The binder covers a largely helical face of ribosome-binding factor A from Candidatus Peregrinibacteria, where exposed hydrophobic side chains lie among charged ones. It is a 69-residue minibinder that meets this surface with two helices. All structures and changes in binding described here are computed, not measured.

Target sequence: MSKRPKMLASVIRDIISPVLRECPQECGIVSMTEVDVSDDFSHATIYISSFKETEVAIKYLKKRIPFLQRQVGAINRSRVPALRFKADERTERGNRIDELLR

Starting binder: LSKETKFQIYLLRNFRNIAQDFITEDEGEIREARRAGGSEEEIREKEREIREFQRDIRNFDRLIRKLEQ

In silico complex, binder last:
């Protein structure tokens, strides 16, 4: 990512981070592993990892999208991308030995 | 100040810091490009980007002042 999408990704990360703590307790610790902002700023994909029940965390976070979009819009005058939450499949598979060989 | 307003100020300060960090990074990249005989077009593009981030910082500062009133 170039610097302007990276800045927006950092903005989105800061806005979303407190909401991760609102996920249902059955998910355990919920974290963002990556925020990817498309080159035209039309979409931002937030990759989520959790100790368990990641689909439950994503379902909850999807309900919060309208609130999160308003927070981004109140702060970033230039663009408000469509937010998308996805499970980070790499993190769930990240302990395999062959990942150490990248 | 309300809890929401305080959070908005906190976010704006964070965004301001991020923009400043990218300016510092661009300044370092310009110095390295000049040392290595890099493209003048690349340097001009980074200088333009610095001006854009400086404008962003001015806008964030304006918004912070407004929220603090």
């Amino acid at each position: 990512m170039s610097k302007r999408p990276k800045m927006l990704a950092s903005v989105i990360r800061d806005i979303i981070s407190p909401v991760l703590r609102e996920c249902p307790q059955e998910c355990g610790i919920v974290s963002m592993t990556e925020v990817d902002v498309s080159d035209d700023f039309s979409h931002a994909t937030i990759y989520i990892s959790s100790f368990k029940e990641t689909e439950v965390a994503i379902k909850y976070l999807k309900k919060r999208i309208p609130f999160l979009q308003r927070q981004v819009g109140a702060i970033n005058r230039s663009r408000v991308p469509a937010l998308r939450f996805k499970a980070d499949e790499r993190t769930e598979r990240g302990n395999r030995i062959d990942e150490l060989l990248r | 100040l309300s809890k929401e307003t305080k959070f908005q100020i906190y976010l704006l300060r964070n965004f301001r810091n991020i923009a400043q960090d990218f300016i510092t990074e661009d300044e370092g990249e310009i110095r390295e490009a000049r040392r290595a005989g890099g493209s003048e077009e690349e340097i001009r593009e980074k200088e333009r980007e610095i001006r854009e981030f400086q404008r962003d910082i001015r806008n964030f500062d304006r918004l912070i002042r407004k929220l603090e009133q």

At the outset, the binder's first helix runs from the target's Ile75, Ile15 and Asp14, past Val11 and Met7, to Lys3, while its second lies against Lys3, Arg4 and Met7. Mutations always refer to the binder, and each design is built on and compared with the running best, initially this sequence.

There is reason to expect that Phe22Asn weakens binding. In the first helix, Phe22 packs against the target's Lys3, Lys6 and Met7, whereas the variant has no reliable modelled pose. A small polar amide is probably a poor substitute for a ring that covers methionine and the aliphatic stems of lysines.

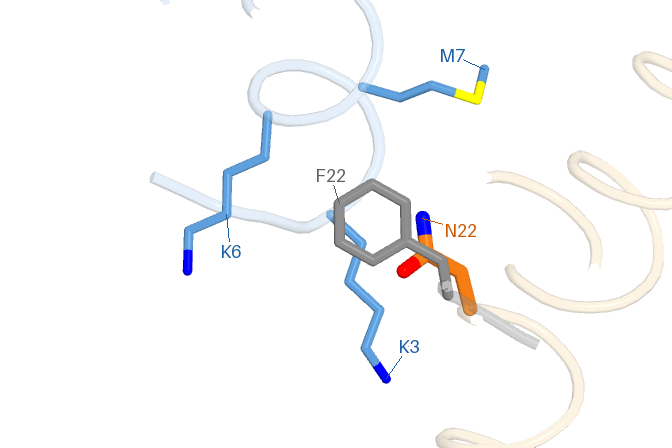
Phe22Asn beside the target's Lys3, Lys6 and Met7, with the old side chain gray, the new one orange and target residues blue. Dashes in these pictures mark polar contacts in a single prediction; the text goes by what most predictions agree on, which may be fewer bonds.

Adding Ala19Glu/Glu49Ile should make binding weaker. Ala19 sits against the target's Met7, and Glu49, in the second helix, against its Lys3; afterwards the binder cannot be placed with confidence. Crowding a charge against methionine could be responsible, as could removing an acid near lysine.

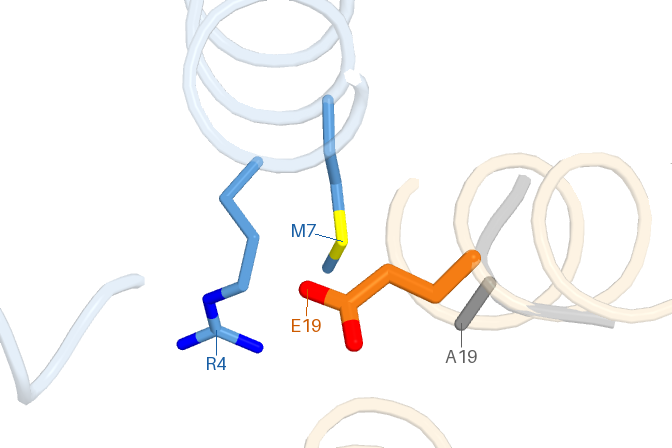
Ala19Glu laid onto the earlier design's pose, with the target's Arg4 and Met7.

Predicted binding after Asn14Gln/Asp56Leu is worse than that of the running best. Asn14 hydrogen-bonds to the target's Asp14, and Asp56 forms a salt bridge with its Arg4. The variant's pose is uncertain, but leucine cannot keep that bridge, and the longer glutamine may fit the hydrogen bond less well.

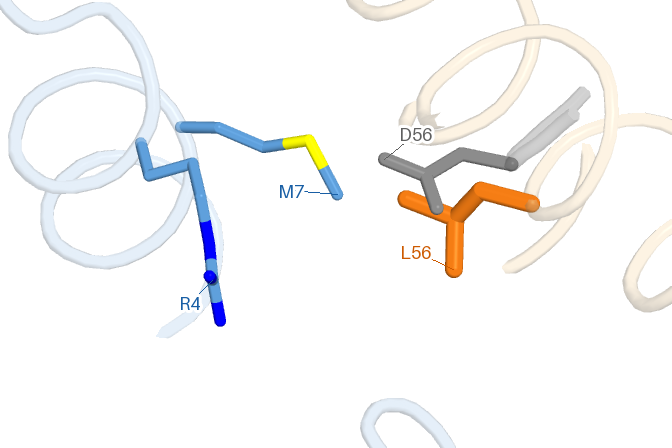
Asp56Leu with the target's Arg4 and Met7.

The computed outcome of Ala19Ser/Phe22Leu/Glu52Gln is a large loss, with no dependable pose. Ala19 and Phe22 both touch the target's Met7, while Glu52 only grazes its Arg4. Smaller or more polar cover for the methionine is a plausible cause, though the lost charge may also count. The starting sequence remains the running best.

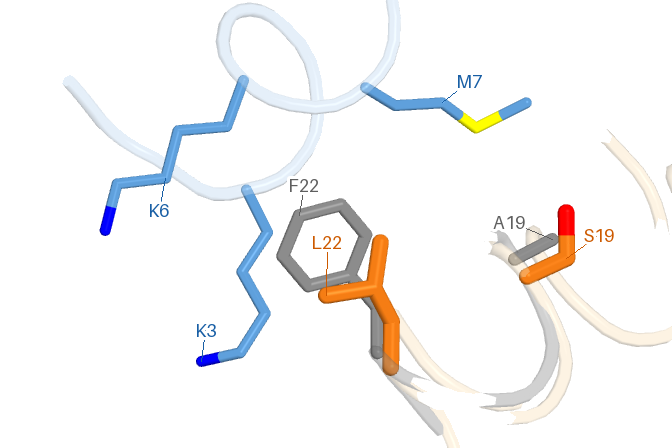
Phe22Leu and Ala19Ser laid onto the earlier design's pose, with the target's Lys3, Lys6 and Met7.

The modelled interface after Phe15Tyr/Asn59Asp is plausibly more stable. Phe15, in the first helix, packs on the target's Val11 and Ile75; tyrosine keeps that packing and also contacts the target's Asp14, hydrogen-bonding to it. Position 59 has no persistent contact before or after, so the new hydroxyl is the likelier explanation, although it is not tested alone. Both mutations are carried forward.

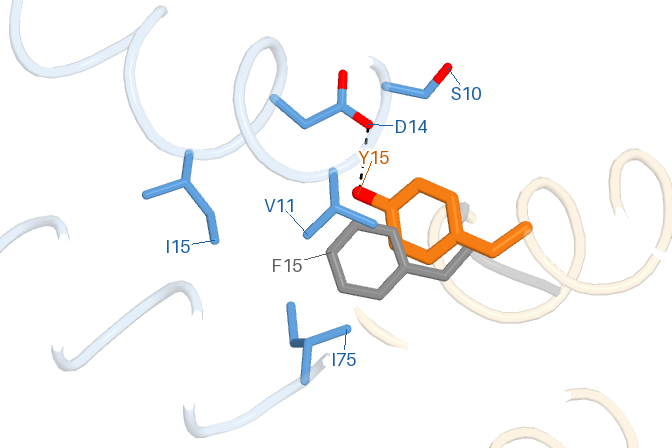
Phe15Tyr among the target's Ser10, Val11, Asp14, Ile15 and Ile75.

Gln8Leu/Leu63Asn is predicted to favor binding. Gln8 has no lasting contact, but leucine reaches the target's Ile75. In the second helix, Leu63 merely brushes Ile75, whereas asparagine hydrogen-bonds to the backbone of the target's Ala74. This patch seems to offer both a hydrophobic side chain to cover and backbone to pair with. The binder's Tyr15 also leaves Ile75 and gains hydrogen bonds to the backbone of the target's Ser10 and Val11, while Phe22 loses touch with Lys6. This becomes the running best.

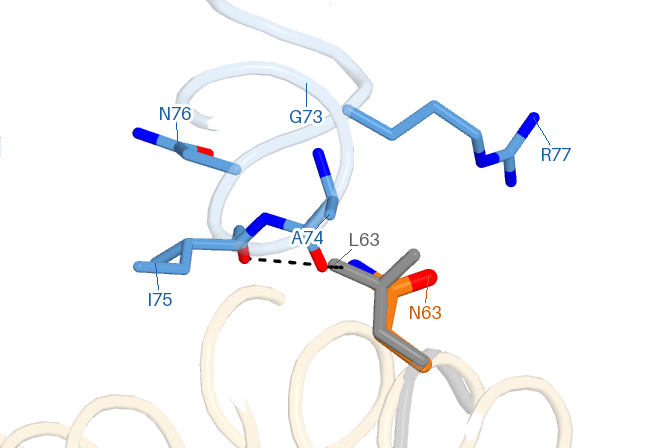
Leu63Asn, with the old binder laid onto the new pose, beside the target's Gly73, Ala74, Ile75, Asn76 and Arg77.

We can expect Tyr15Phe/Asn63Ile to make binding much weaker. The mutations remove the hydroxyl that can bond with the target around Ser10, Val11 and Asp14, and the amide that pairs with its Ala74 backbone. No convincing pose remains, which suggests that hydrophobic bulk cannot replace these polar anchors.

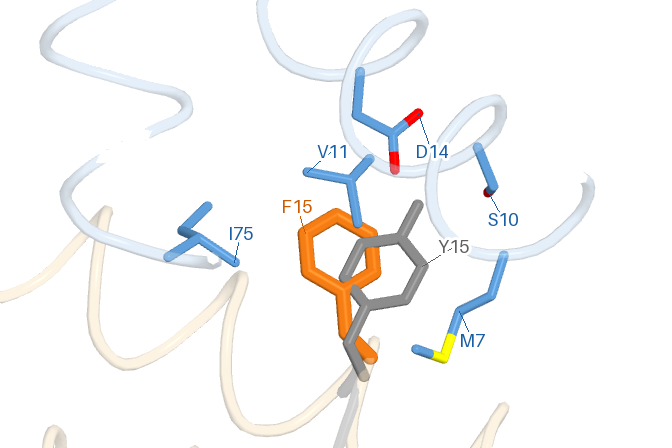
Tyr15Phe with the target's Met7, Ser10, Val11, Asp14 and Ile75.

Introducing Tyr15Phe/Phe22Trp should weaken binding greatly. Here Asn63 stays, but the Tyr15 hydroxyl goes again, and a bulkier ring replaces Phe22 against the target's Lys3. The pose is unresolved. The shared Tyr15Phe points to the hydroxyl, yet tryptophan may fit badly too, and neither design isolates it.

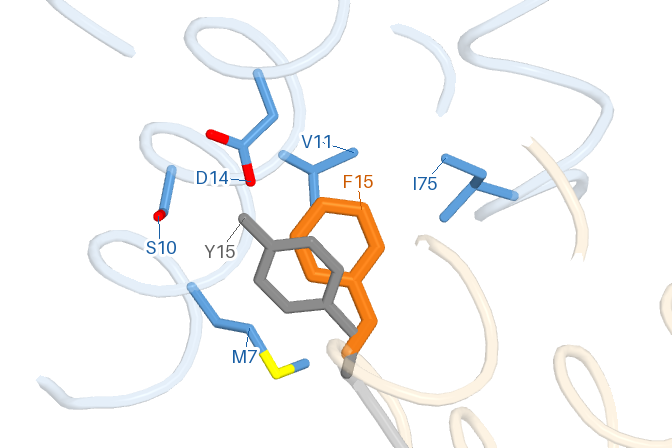
Tyr15Phe laid onto the earlier design's pose, with the target's Met7, Ser10, Val11, Asp14 and Ile75.

Binding after Leu12Asn is computed to be better than that of the running best. Leu12, in the first helix, packs on the target's Ile75; asparagine preserves this contact and adds a hydrogen bond to the Ala74 backbone. The binder's Leu8 also gains contact with Ala74, and its Asn63 with Arg77. As this mutation comes alone, it is good evidence that an amide suits this spot, probably by satisfying exposed backbone. It is kept.

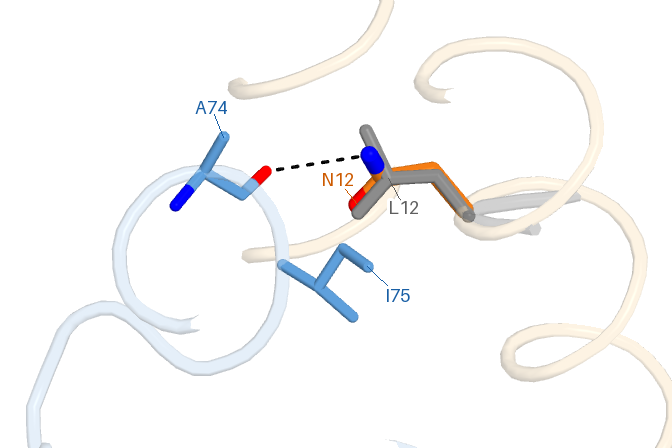
Leu12Asn beside the target's Ala74 and Ile75.

The predicted result of Glu49Leu/Glu52Asp/Asp56Tyr is a large loss. In the running best, Glu49 lies against the target's Lys3, and Glu52 and Asp56 form salt bridges with its Arg4. The variant docks differently: Tyr56 rests on the target's Gly28, Ile29 and Phe51, while Leu49 and Asp52 skim its Gln25. Removing or shortening these second-helix acids may undo the charge pairing that positions the binder.

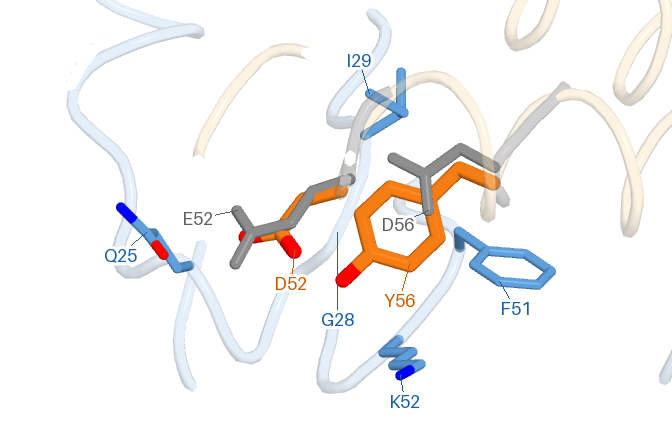
Asp56Tyr and Glu52Asp, with the old binder laid onto the new pose, near the target's Gln25, Gly28, Ile29, Phe51 and Lys52.

With Glu25Ala/Asp26Lys/Phe53Asn, the interface is expected to be far less stable. Glu25 packs on the target's Lys3, Asp26 forms a salt bridge with it, and Phe53 spans Lys3, Arg4 and Met7 from the second helix. The variant finds no trustworthy pose. Charge repulsion and the loss of aromatic packing are both reasonable explanations.

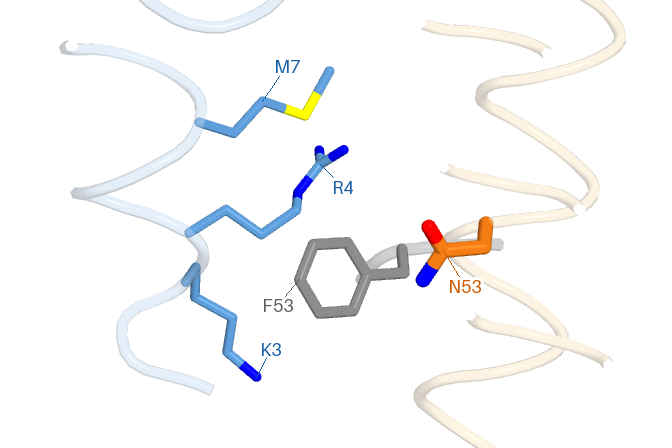
Phe53Asn with the target's Lys3, Arg4 and Met7.

Asp26Ala/Asp56Glu disfavors binding in the prediction. Glu56 retains the salt bridge to the target's Arg4, but Ala26 gives up the one to Lys3. The binder's Glu29 also loses its bridge to that lysine, while Glu49 gains one. Poorer pairing around Lys3 looks the likelier cost, although the longer acid at 56 cannot be excluded.

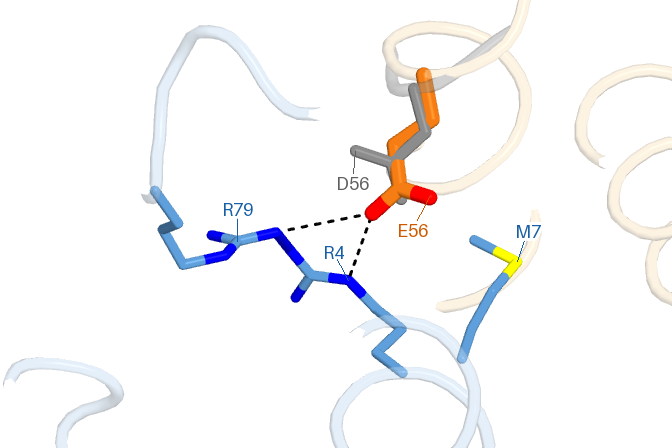
Asp56Glu with the target's Arg4, Met7 and Arg79.

There are grounds to expect that Glu4Asn/Leu8Ile/Phe53Asp makes binding much weaker. Glu4 hardly reaches the target's Phe67, whereas Asn4 hydrogen-bonds to its Gln71, and Ile8 keeps leucine's contacts with Gln71, Ala74 and Ile75. Asp53 trades broad packing on the target's Lys3, Arg4 and Met7 for a salt bridge to Lys3, and the binder's Glu29 and Glu49 lose their hold on that lysine. The new polar bonds apparently do not make up for the missing ring.

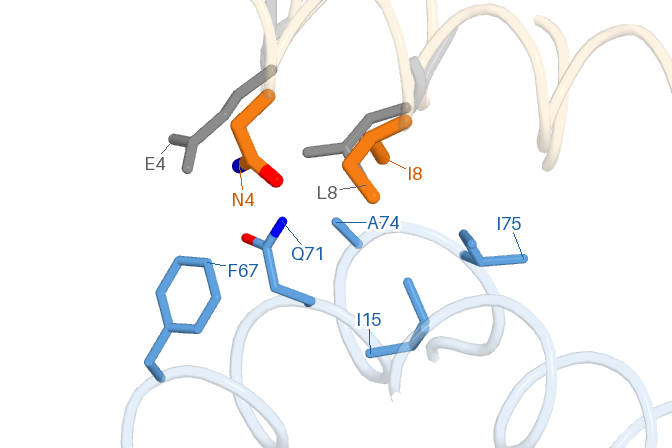
Leu8Ile and Glu4Asn with the target's Ile15, Phe67, Gln71, Ala74 and Ile75.

Adding Tyr15His/Phe53Trp/Asp56Ser should make binding far weaker, and the model settles on no clear pose. Histidine is probably too short to reproduce tyrosine's hydrogen bonds around the target's Ser10 and Asp14. Tryptophan enlarges the ring against its Met7, and serine cannot form a salt bridge with its Arg4. Any of these could contribute.

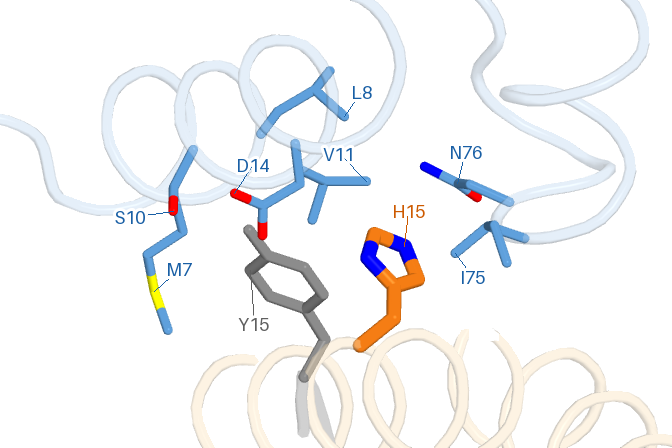
Tyr15His with the target's Met7, Leu8, Ser10, Val11, Asp14, Ile75 and Asn76.

Modelled binding after Phe22Leu/Glu29Lys falls below that of the running best. Leu22 still touches the target's Lys3 but no longer its Met7, which also loses contact with the binder's Phe60. Lys29 replaces a salt bridge to Lys3 with a nearby like charge. Although the binder's Glu49 picks up a bridge to Lys3, thinner packing and repulsion probably outweigh it.

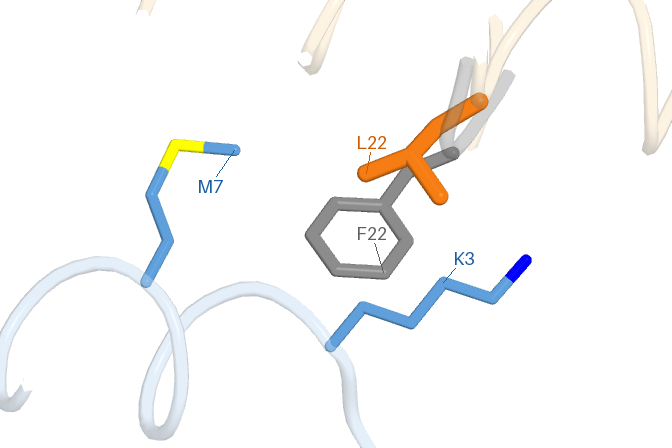
Phe22Leu beside the target's Lys3 and Met7.

The computed effect of Asn17Gln/Arg62Gln/Lys66Glu is an improvement. Near the end of the second helix, Arg62 and Lys66 both put positive charge close to Arg77, in a target loop. Gln62 now packs against that arginine and Glu66 forms a salt bridge with it, while position 17 makes no sustained contact in either form. Turning repulsion into attraction is the natural reading, though no mutation is isolated. All three are kept.

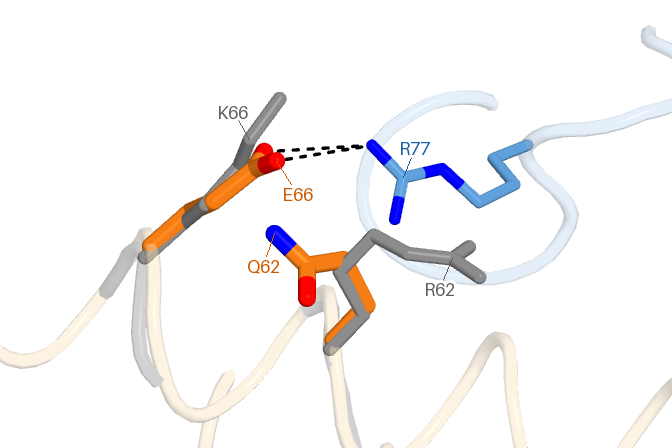
Arg62Gln and Lys66Glu beside the target's Arg77.

This design is the overall best, with a confidently modelled interface and predicted binding far better than at the start. It carries Gln8Leu, Leu12Asn, Phe15Tyr, Asn17Gln, Asn59Asp, Arg62Gln, Leu63Asn and Lys66Glu.

Final binder: LSKETKFLIYLNRNYRQIAQDFITEDEGEIREARRAGGSEEEIREKEREIREFQRDIRDFDQNIRELEQ

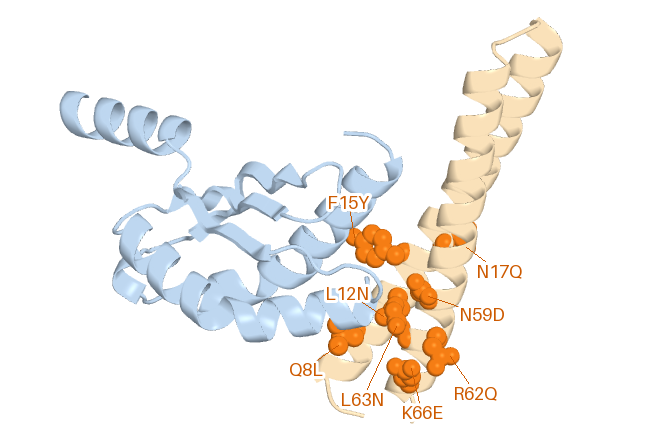
The whole final complex, with the target pale blue, the binder pale orange and side chains that differ from the start as orange spheres.

The predictions favor a binder that covers the target's hydrophobic side chains and satisfies the polar groups beside them. Around the target's Met7 and Lys3, that means phenylalanine at binder positions 22 and 53. Position 15 appears to want tyrosine, packing on Met7 and Val11 while hydrogen-bonding to Ser10 and Asp14. Leucines at 8 and 11 cover the target's Ile75, and asparagines at 12 and 63 pair with the neighboring Ala74 backbone.

At the basic ends of the site, the predictions favor acids: binder positions 25, 26 and 29 for the target's Lys3, 52 and 56 for Arg4, and 66 for Arg77, with neutral glutamine at 62. They argue against positive charge facing those residues, small or polar replacements for Phe22 and Phe53, and removing the hydroxyl at 15. Only Phe22Asn and Leu12Asn are tested alone, so the other preferences rest on combined mutations and modelled contacts.